# Editing a nanobody against an HxlR-family regulator

The target, a bacterial transcriptional regulator of the HxlR family: MIKENLKKFELIEDCPVRSVLDRVGDKWSILVITILGECGTLRFNELNAVIGTISQKMLTVTLKTLEADGLISRKIYPQVPPRVEYSLTPLGESLLPAMSLLVDWALKNMPAIQASRKEYSQRKVLV

The starting nanobody (VHH): DVQLQASGGGSVQAGGSLRLSCVASQNILIFQALGWYRQVPGSQRERVALIVFDVILYAGSVEGRFTISRDNAKNSIYLQMNNLKPEDSAVYYCRASRNRAYWGQGTQVTVSS

In silico complex, binder last:
Amino acid sequence: MIKENLKKFELIEDCPVRSVLDRVGDKWSILVITILGECGTLRFNELNAVIGTISQKMLTVTLKTLEADGLISRKIYPQVPPRVEYSLTPLGESLLPAMSLLVDWALKNMPAIQASRKEYSQRKVLV
Amino acid sequence: DVQLQASGGGSVQAGGSLRLSCVASQNILIFQALGWYRQVPGSQRERVALIVFDVILYAGSVEGRFTISRDNAKNSIYLQMNNLKPEDSAVYYCRASRNRAYWGQGTQVTVSS
Repeated sequence: MIKENLKKFELIEDCPVRSVLDRVGDKWSILVITILGECGTLRFNELNAVIGTISQKMLTVTLKTLEADGLISRKIYPQVPPRVEYSLTPLGESLLPAMSLLVDWALKNMPAIQASRKEYSQRKVLV
Repeated sequence: DVQLQASGGGSVQAGGSLRLSCVASQNILIFQALGWYRQVPGSQRERVALIVFDVILYAGSVEGRFTISRDNAKNSIYLQMNNLKPEDSAVYYCRASRNRAYWGQGTQVTVSS
């Protein structure tokens, strides 16, 4: 009984969907993937400048995470100074259609969301 | 079935200005990226300026001189080009992308010294 419940609980904790969302569900990962999908290959400083609001530490962590998951590749060209480039892998490119569907949903539904946010905020004022 | 119509090219002396326009046949908010590319004969197209969501990227060679903008109500994107140099001479293409890229027909920019 207890061992079966623990085993069932462990399977829930290893959900593949949750694992992927923990890695690619943050705004920095989505921005990097989308920018690389549209721009192709970019250097670190180009990505940092384009996003603008990301710290160099956070961009480094984001790129390492995406590389570890096989979504981007890092290429070093042995020249002086060395050139380091990032691009999407085929696996990373496979996410772009899914992100387009999210953009569609957002454009269609943002007016309703904004109306709900406004109503909620007005409710909190009426004490 | 997105169509992009680019205009505003022409000839100008070095140091001059031009403004490029690109009108889309569809609501430009559906695109993940909107931008301008340029090509000189014998070379590949190069990115000049790009809007990805609300993030803007410029090529280093044009930063501080060119400004990309959009007007969502007019389904249009623009490229204001200031302090033009002869090396800016190229055919300029607007691009909109969502799953795939759609290209305008191009507009020639010629900068004489």

The site spans three stretches of the target: helical T34, I35, E38 and C39 with the adjoining loop from G40 to L42; helical E46, A49 and V50; and a helical face from L96 to L107. Residues are numbered sequentially along each chain, not by an antibody scheme. All structures here are predicted, and the outcomes are computed from their interfaces, not measured.

At the start, the binder's CDR3 makes polar contacts, with R95 and S97 reaching target E38, R98 reaching D104 and N99 reaching S100. CDR1 touches target E38 and S100, CDR2 lies against T34, C39, V50 and V103, and framework R47 hydrogen-bonds to the backbone of target C39. Each round is compared with the reference, the best design up to that point.

## Round 1: N99→Y

N99→Y outperforms the starting design in silico and becomes the reference. The asparagine in CDR3 offers only a hydrogen bond to target S100. Tyrosine rests against target T34, L96, M99, S100 and V103 and hydrogen-bonds to T34, while its backbone bonds to E38. A ring that covers this largely nonpolar patch probably explains the gain. Binder Q32 also picks up a hydrogen bond to target E38, and binder I30 and F53 reach target L107 and L31, respectively.

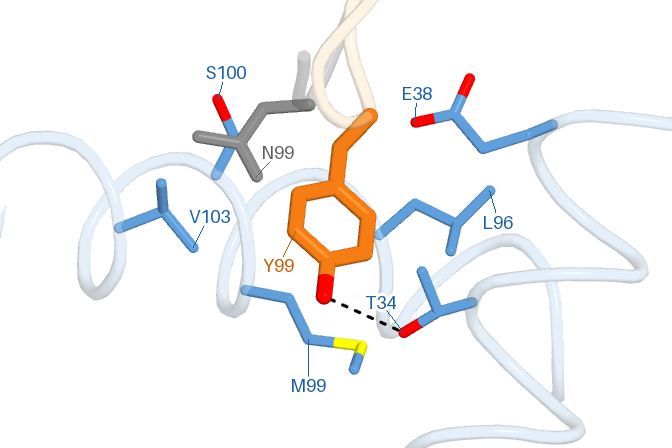
N99→Y, with the old binder laid onto the new pose, shows the old side chain in gray, the new one in orange and target T34, E38, L96, M99, S100 and V103 in blue. Each close-up shows one of several predicted models, with close polar atoms joined by dashes; the text follows the consensus of the predictions, so the two can differ.

## Round 2: R98→W/R100→Y

R98→W/R100→Y is far inferior by the score. In the reference CDR3, R98 forms a salt bridge with target D104 and leans on L107, while R100 only grazes target S100. The variant cannot be placed reliably, so its contacts are unknown. Two positive charges give way to bulky rings, and neither edit can be blamed separately.

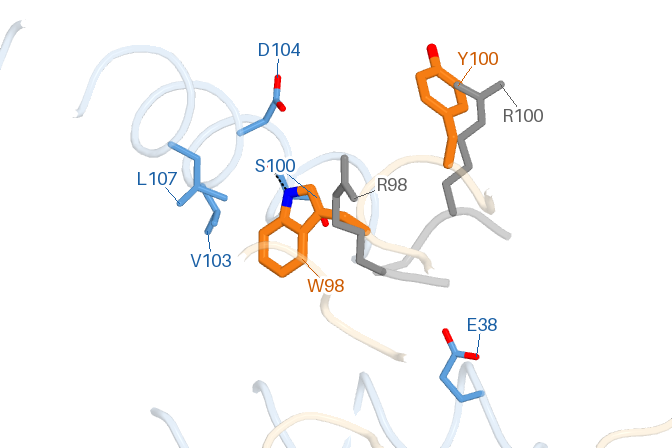
R98→W/R100→Y is shown with target E38, S100, V103, D104 and L107.

## Round 3: R98→Y

R98→Y gives a poorer predicted binder. Tyrosine lies against target V103 and L107 but makes no polar contact with D104. Binder R100 takes over the salt bridge, and binder L57 reaches target C39. In this setting, nonpolar contact alone at position 98 seems not to replace what arginine provides.

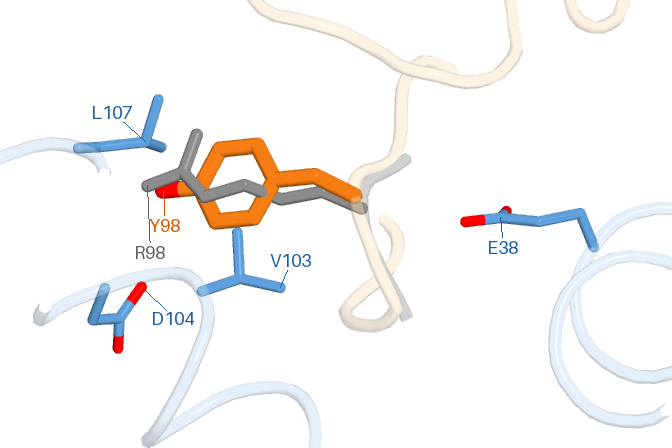
R98→Y appears beside target E38, V103, D104 and L107.

## Round 4: R95→K/Y99→W

R95→K/Y99→W underperforms the reference in silico. Lysine preserves the hydrogen bond from CDR3 position 95 to the backbone of target E38. Tryptophan covers most of the tyrosine's patch but misses target L96 and the hydrogen bond to T34. In CDR1, I30 and Q32 lose their contacts with target L107 and E38. The larger ring may fit less well, though the pairing leaves that unproven.

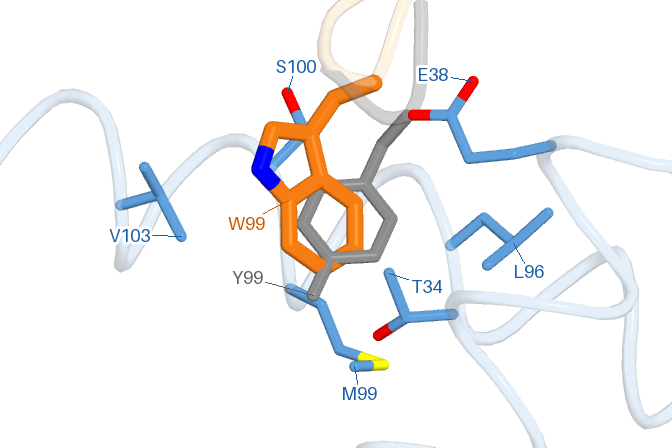
Y99→W is shown among target T34, E38, L96, M99, S100 and V103.

## Round 5: R98→K

R98→K is expected to reduce affinity. Lysine keeps the salt bridge with target D104 but not the contact with L107, and the same two CDR1 contacts disappear. Charge alone is apparently not enough here, and arginine's broader end may help by offering surface for packing too.

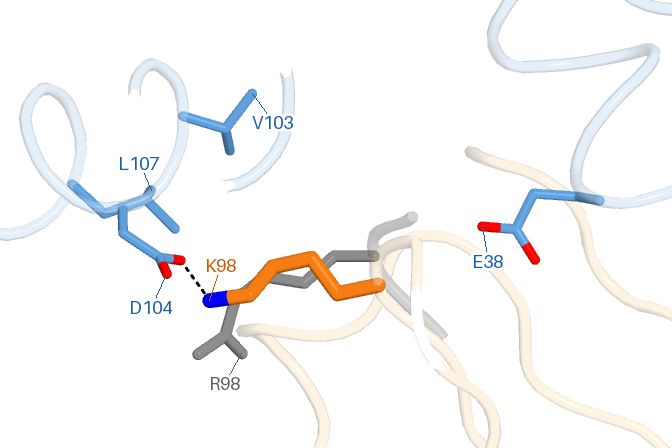
R98→K is drawn with target E38, V103, D104 and L107.

## Round 6: V52→S

By the score, V52→S is inferior. The CDR2 valine nestles against target C39 and V50, which the smaller, polar serine hardly reaches. Framework R47 trades its bond to the backbone of target C39 for one to T41 and a salt bridge with E46, and binder Y37 bonds to that C39 backbone instead. The I30 and Q32 contacts are lost again. The new polar links evidently do not offset the losses, suggesting that this spot needs nonpolar bulk.

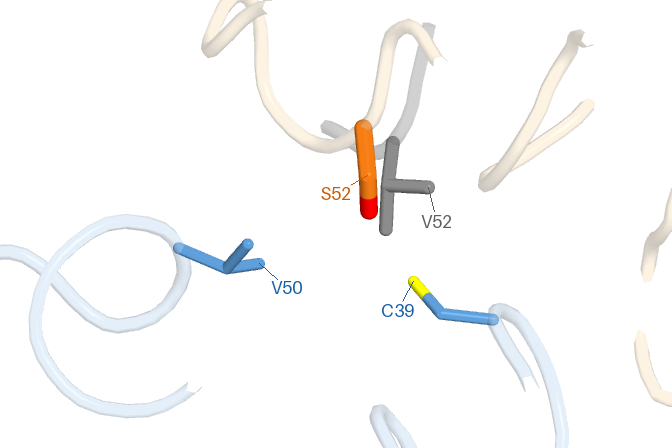
V52→S is shown next to target C39 and V50.

## Round 7: F53→Y/Y99→L

F53→Y/Y99→L yields a poorer predicted binder. In CDR2, the ring at 53 keeps target I35 but exchanges L31 for V50. Leucine at 99 retains much of the tyrosine's packing, yet it misses target L96 and has no hydroxyl for T34. Binder Q32 also loses its bond to target E38. Either edit could be responsible.

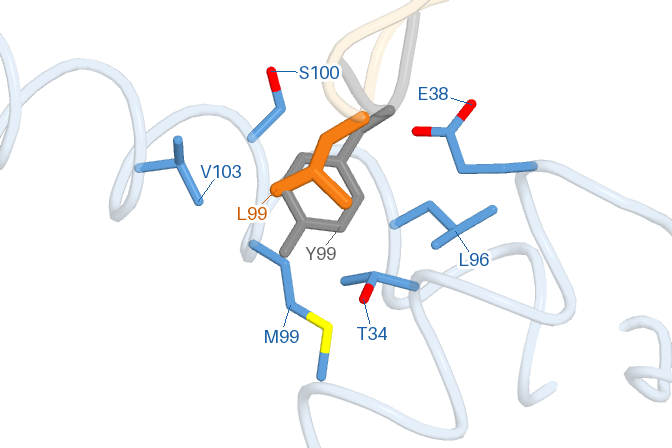
Y99→L appears among target T34, E38, L96, M99, S100 and V103.

## Round 8: Y99→E

Y99→E underperforms by a wide margin in silico, and no dependable binding position emerges. Glutamate removes the ring and would bring a negative charge to the patch formed by target L96, M99 and V103, close to acidic E38 and D104. Both the cost of burying that charge and repulsion are plausible causes.

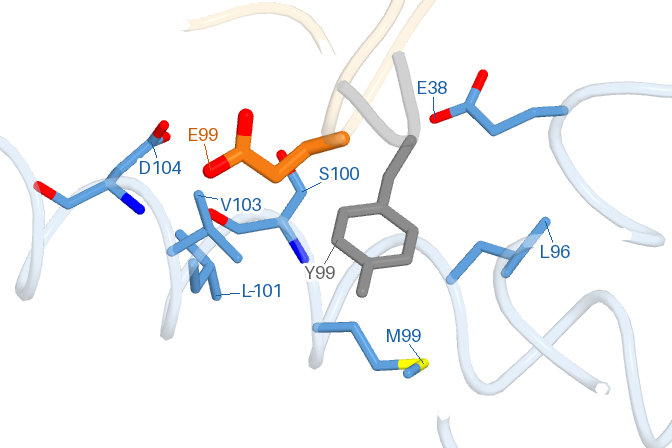
Y99→E, with the variant laid onto the earlier design's pose, is shown with target E38, L96, M99, S100, L101, V103 and D104.

## Round 9: I30→F/S97→N

I30→F/S97→N is expected to reduce affinity sharply. In the reference, CDR1 I30 touches target L107 and CDR3 S97 hydrogen-bonds to target E38. Both replacements are larger, so crowding is possible, but the modelled complex is too uncertain to show where the trouble lies.

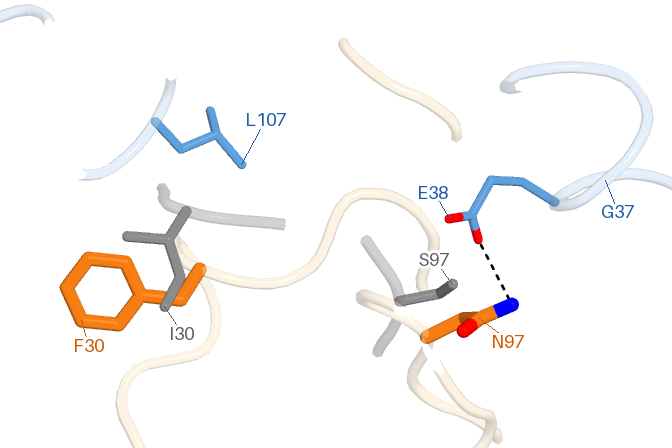
I30→F/S97→N is drawn with target G37, E38 and L107.

## Round 10: V55→I/R98→Y

V55→I/R98→Y is a much poorer predicted binder, with no trustworthy placement on the target. The edits enlarge a CDR2 side chain that rests on target V50 and remove the arginine paired with target D104. R98→Y alone costs less in round 3, so isoleucine seems to add to the damage, at least in this combination.

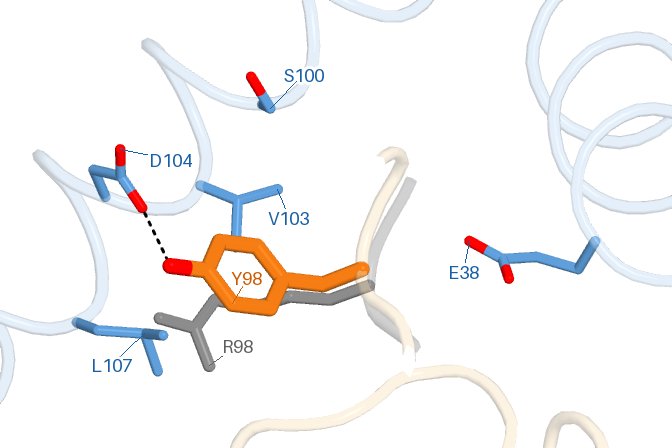
R98→Y is shown with target E38, S100, V103, D104 and L107.

## Round 11: R95→N

R95→N proves far inferior by the score. Arginine donates a hydrogen bond to the backbone of target E38, and the shorter, neutral asparagine leaves the pose unresolved. Since lysine can make the same bond, the position probably needs reach, positive charge or both.

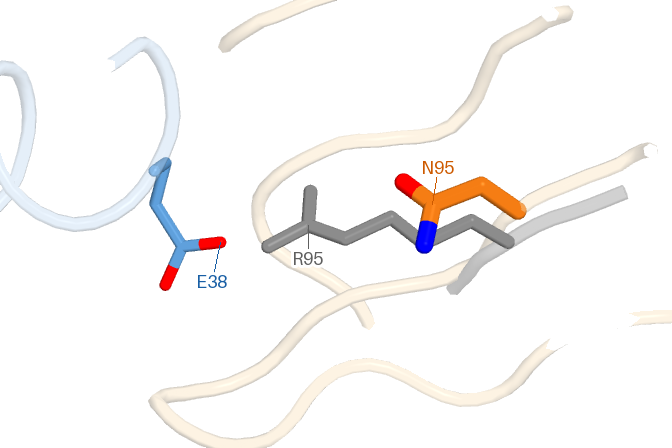
R95→N appears beside target E38.

## Round 12: Q32→N/R95→K

Q32→N/R95→K is expected to enhance affinity, and it becomes the reference, joining Y99. The shorter CDR1 amide keeps its hydrogen bond to target E38 and now also packs against that residue, while lysine keeps the bond to its backbone. Binder R47 adds a bond to the backbone of target T41, and F53 loses target L31. A snugger fit around E38 may be the reason, but the credit belongs to the pair.

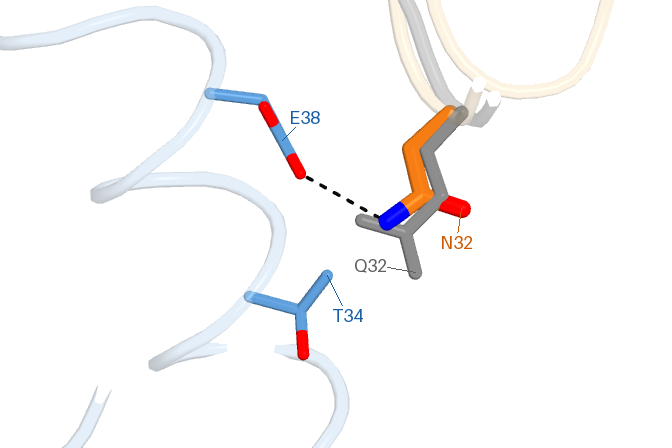
Q32→N is shown with target T34 and E38.

## Round 13: S97→A

In silico, S97→A underperforms the new reference heavily. Removing the hydroxyl removes the hydrogen bond to target E38, and alanine makes only faint contact. Binder Y99 loses target L96 and its bond to T34, and F53 slips off T34. New contacts from binder Y37, F53 and V55 to target C39, V50 and A49, respectively, do not compensate. The serine's bond seems to help seat the surrounding interface.

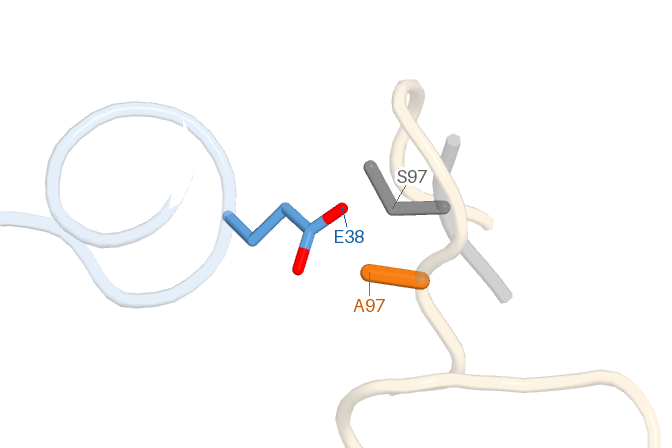
S97→A is drawn next to target E38.

## Round 14: S97→V

S97→V is likewise a far poorer predicted binder, this time without a reliable pose. Valine cannot hydrogen-bond to target E38 through its side chain, and it adds branched, nonpolar bulk beside a carboxylate. With the alanine result, this points to a need for serine's small polar side chain.

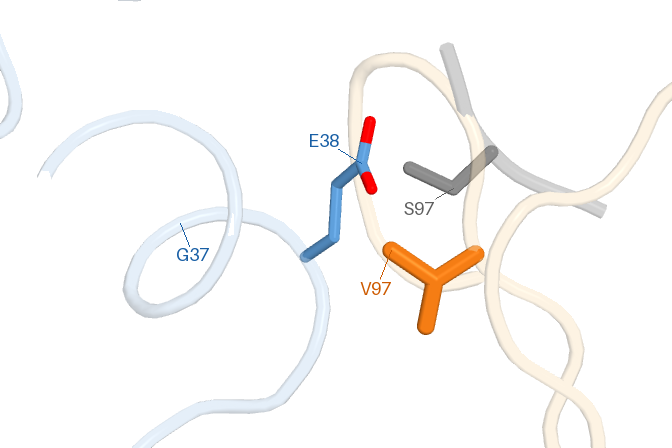
S97→V appears with target G37 and E38.

## Round 15: R100→K

R100→K is about level with the reference by the score and is not carried forward. Neither side chain makes a lasting contact with the target from this CDR3 position, which fits the indifference to a swap that conserves charge.

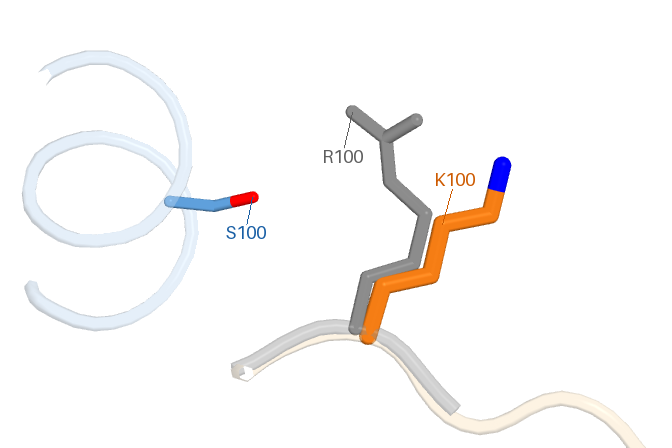
R100→K is shown near target S100.

## Round 16: I30→L/R98→E

I30→L/R98→E is expected to reduce affinity. Position 30 has no persistent target contact before or after. R98, which now lies against target V103 and L107 and pairs with D104, becomes a glutamate that only brushes target E38 and V103. Reversing the charge beside D104 is the likelier cause, although it is not tested alone.

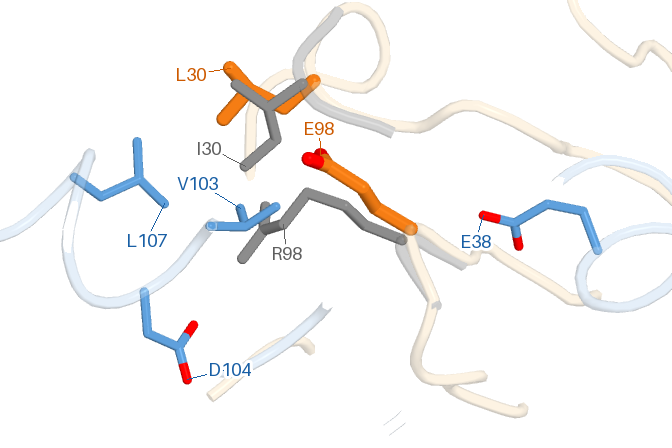
I30→L/R98→E is drawn with target E38, V103, D104 and L107.

## Round 17: R98→Y

R98→Y is superior by the score and becomes the reference, keeping N32, K95 and Y99. Tyrosine gives up arginine's salt bridge and its contacts with target V103 and L107, but both hydrogen-bonds to D104 and packs against it. Binder Y37 gains a bond to the backbone of target C39, while Y99 loses its bond to T34.

The same edit underperforms in round 3, where it makes no bond to D104. The two backgrounds differ only by Q32→N/R95→K, which may seat CDR3 so that the tyrosine can reach the aspartate.

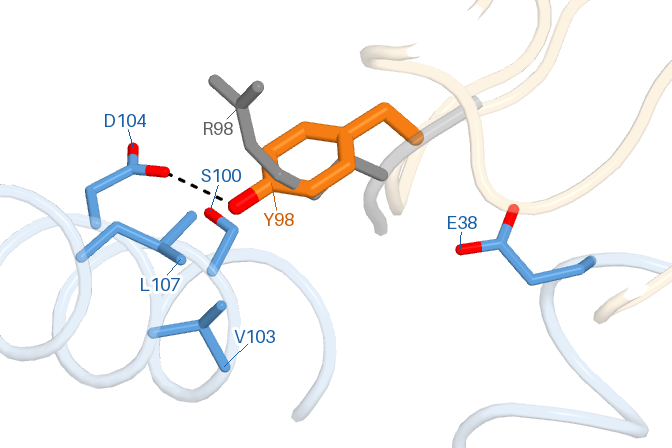
R98→Y is shown beside target E38, S100, V103, D104 and L107.

## Round 18: N32→R

N32→R gives a far poorer predicted binder. Arginine replaces the hydrogen bond to target E38 with a salt bridge and touches T34 as well as E38. These contacts look favorable and do not explain the result. One possibility is that a long, charged side chain is hard to accommodate where binder K95, S97 and Y99 already converge.

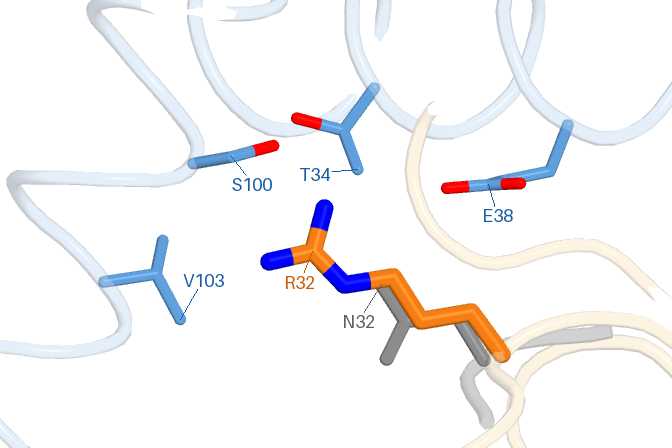
N32→R appears with target T34, E38, S100 and V103.

## Round 19: V55→Y

V55→Y underperforms the reference in silico. Tyrosine extends the CDR2 contact from target V50 to A49, and binder I30, A33 and F53 gain target L107, E38 and L31, respectively. However, framework Y37 and R47 lose their bonds to the backbone of target C39 and T41, and F53 leaves T34. The added bulk may shift the binder away from those anchors.

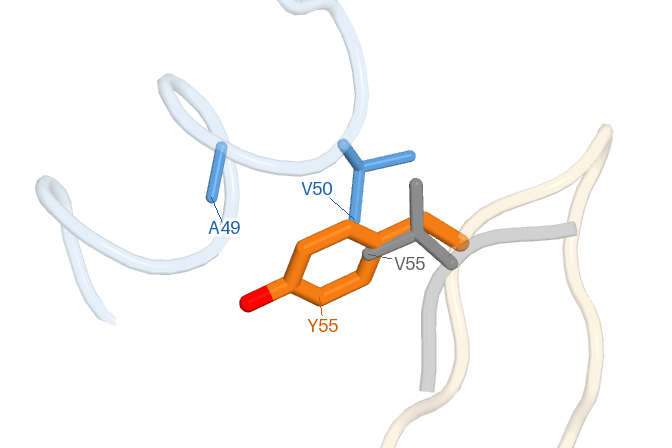
V55→Y is shown against target A49 and V50.

## The final design

The best design is the reference from round 17, carrying Q32→N/R95→K/R98→Y/N99→Y. It far outperforms the start in silico, and its interface is predicted with confidence.

Its sequence: DVQLQASGGGSVQAGGSLRLSCVASQNILIFNALGWYRQVPGSQRERVALIVFDVILYAGSVEGRFTISRDNAKNSIYLQMNNLKPEDSAVYYCKASYYRAYWGQGTQVTVSS

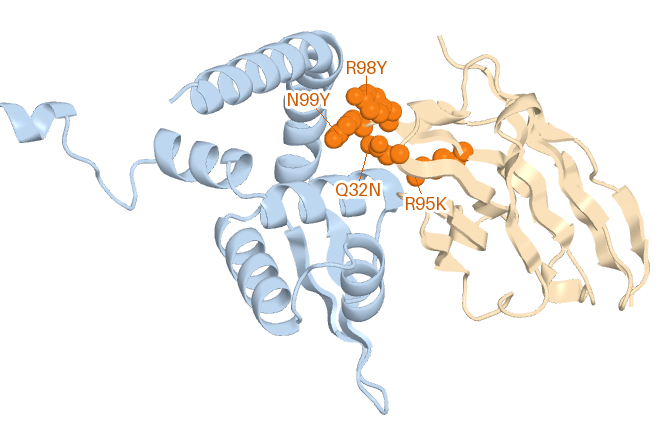
The whole final complex is shown with the target in pale blue, the binder in pale orange and the side chains that differ from the start as orange spheres.

## What this target wants from a binder

The predictions favor a close polar fit around target E38. The binder supplies a neutral amide at 32, a serine at 97 and a long basic side chain at 95 that reaches the E38 backbone. Asparagine at 32 and lysine at 95 are supported as a pair. Arginine at 32, asparagine at 95, and alanine or valine at 97 each bring a large predicted loss.

For the patch formed by target T34, L96, M99, S100 and V103, the predictions favor tyrosine at binder position 99, apparently mainly for its packing, since the final design lacks its bond to T34. Glutamate there is strongly disfavored, and tryptophan and leucine appear only in pairs that underperform. Binder position 98 does best when it combines packing with a polar contact to target D104. Arginine does this, and tyrosine surpasses it once N32 and K95 are present, so an edit rejected in one background can merit another try.

Around target C39 and V50, the favored designs keep modest nonpolar side chains in CDR2, including V52 and V55, with F53 against target T34 and I35. Framework Y37 and R47 hold the target backbone at C39 and T41, while binder position 100 accepts arginine or lysine. The predictions argue against serine at 52, added bulk at 55, and assuming that an extra salt bridge will make up for a disturbed fit.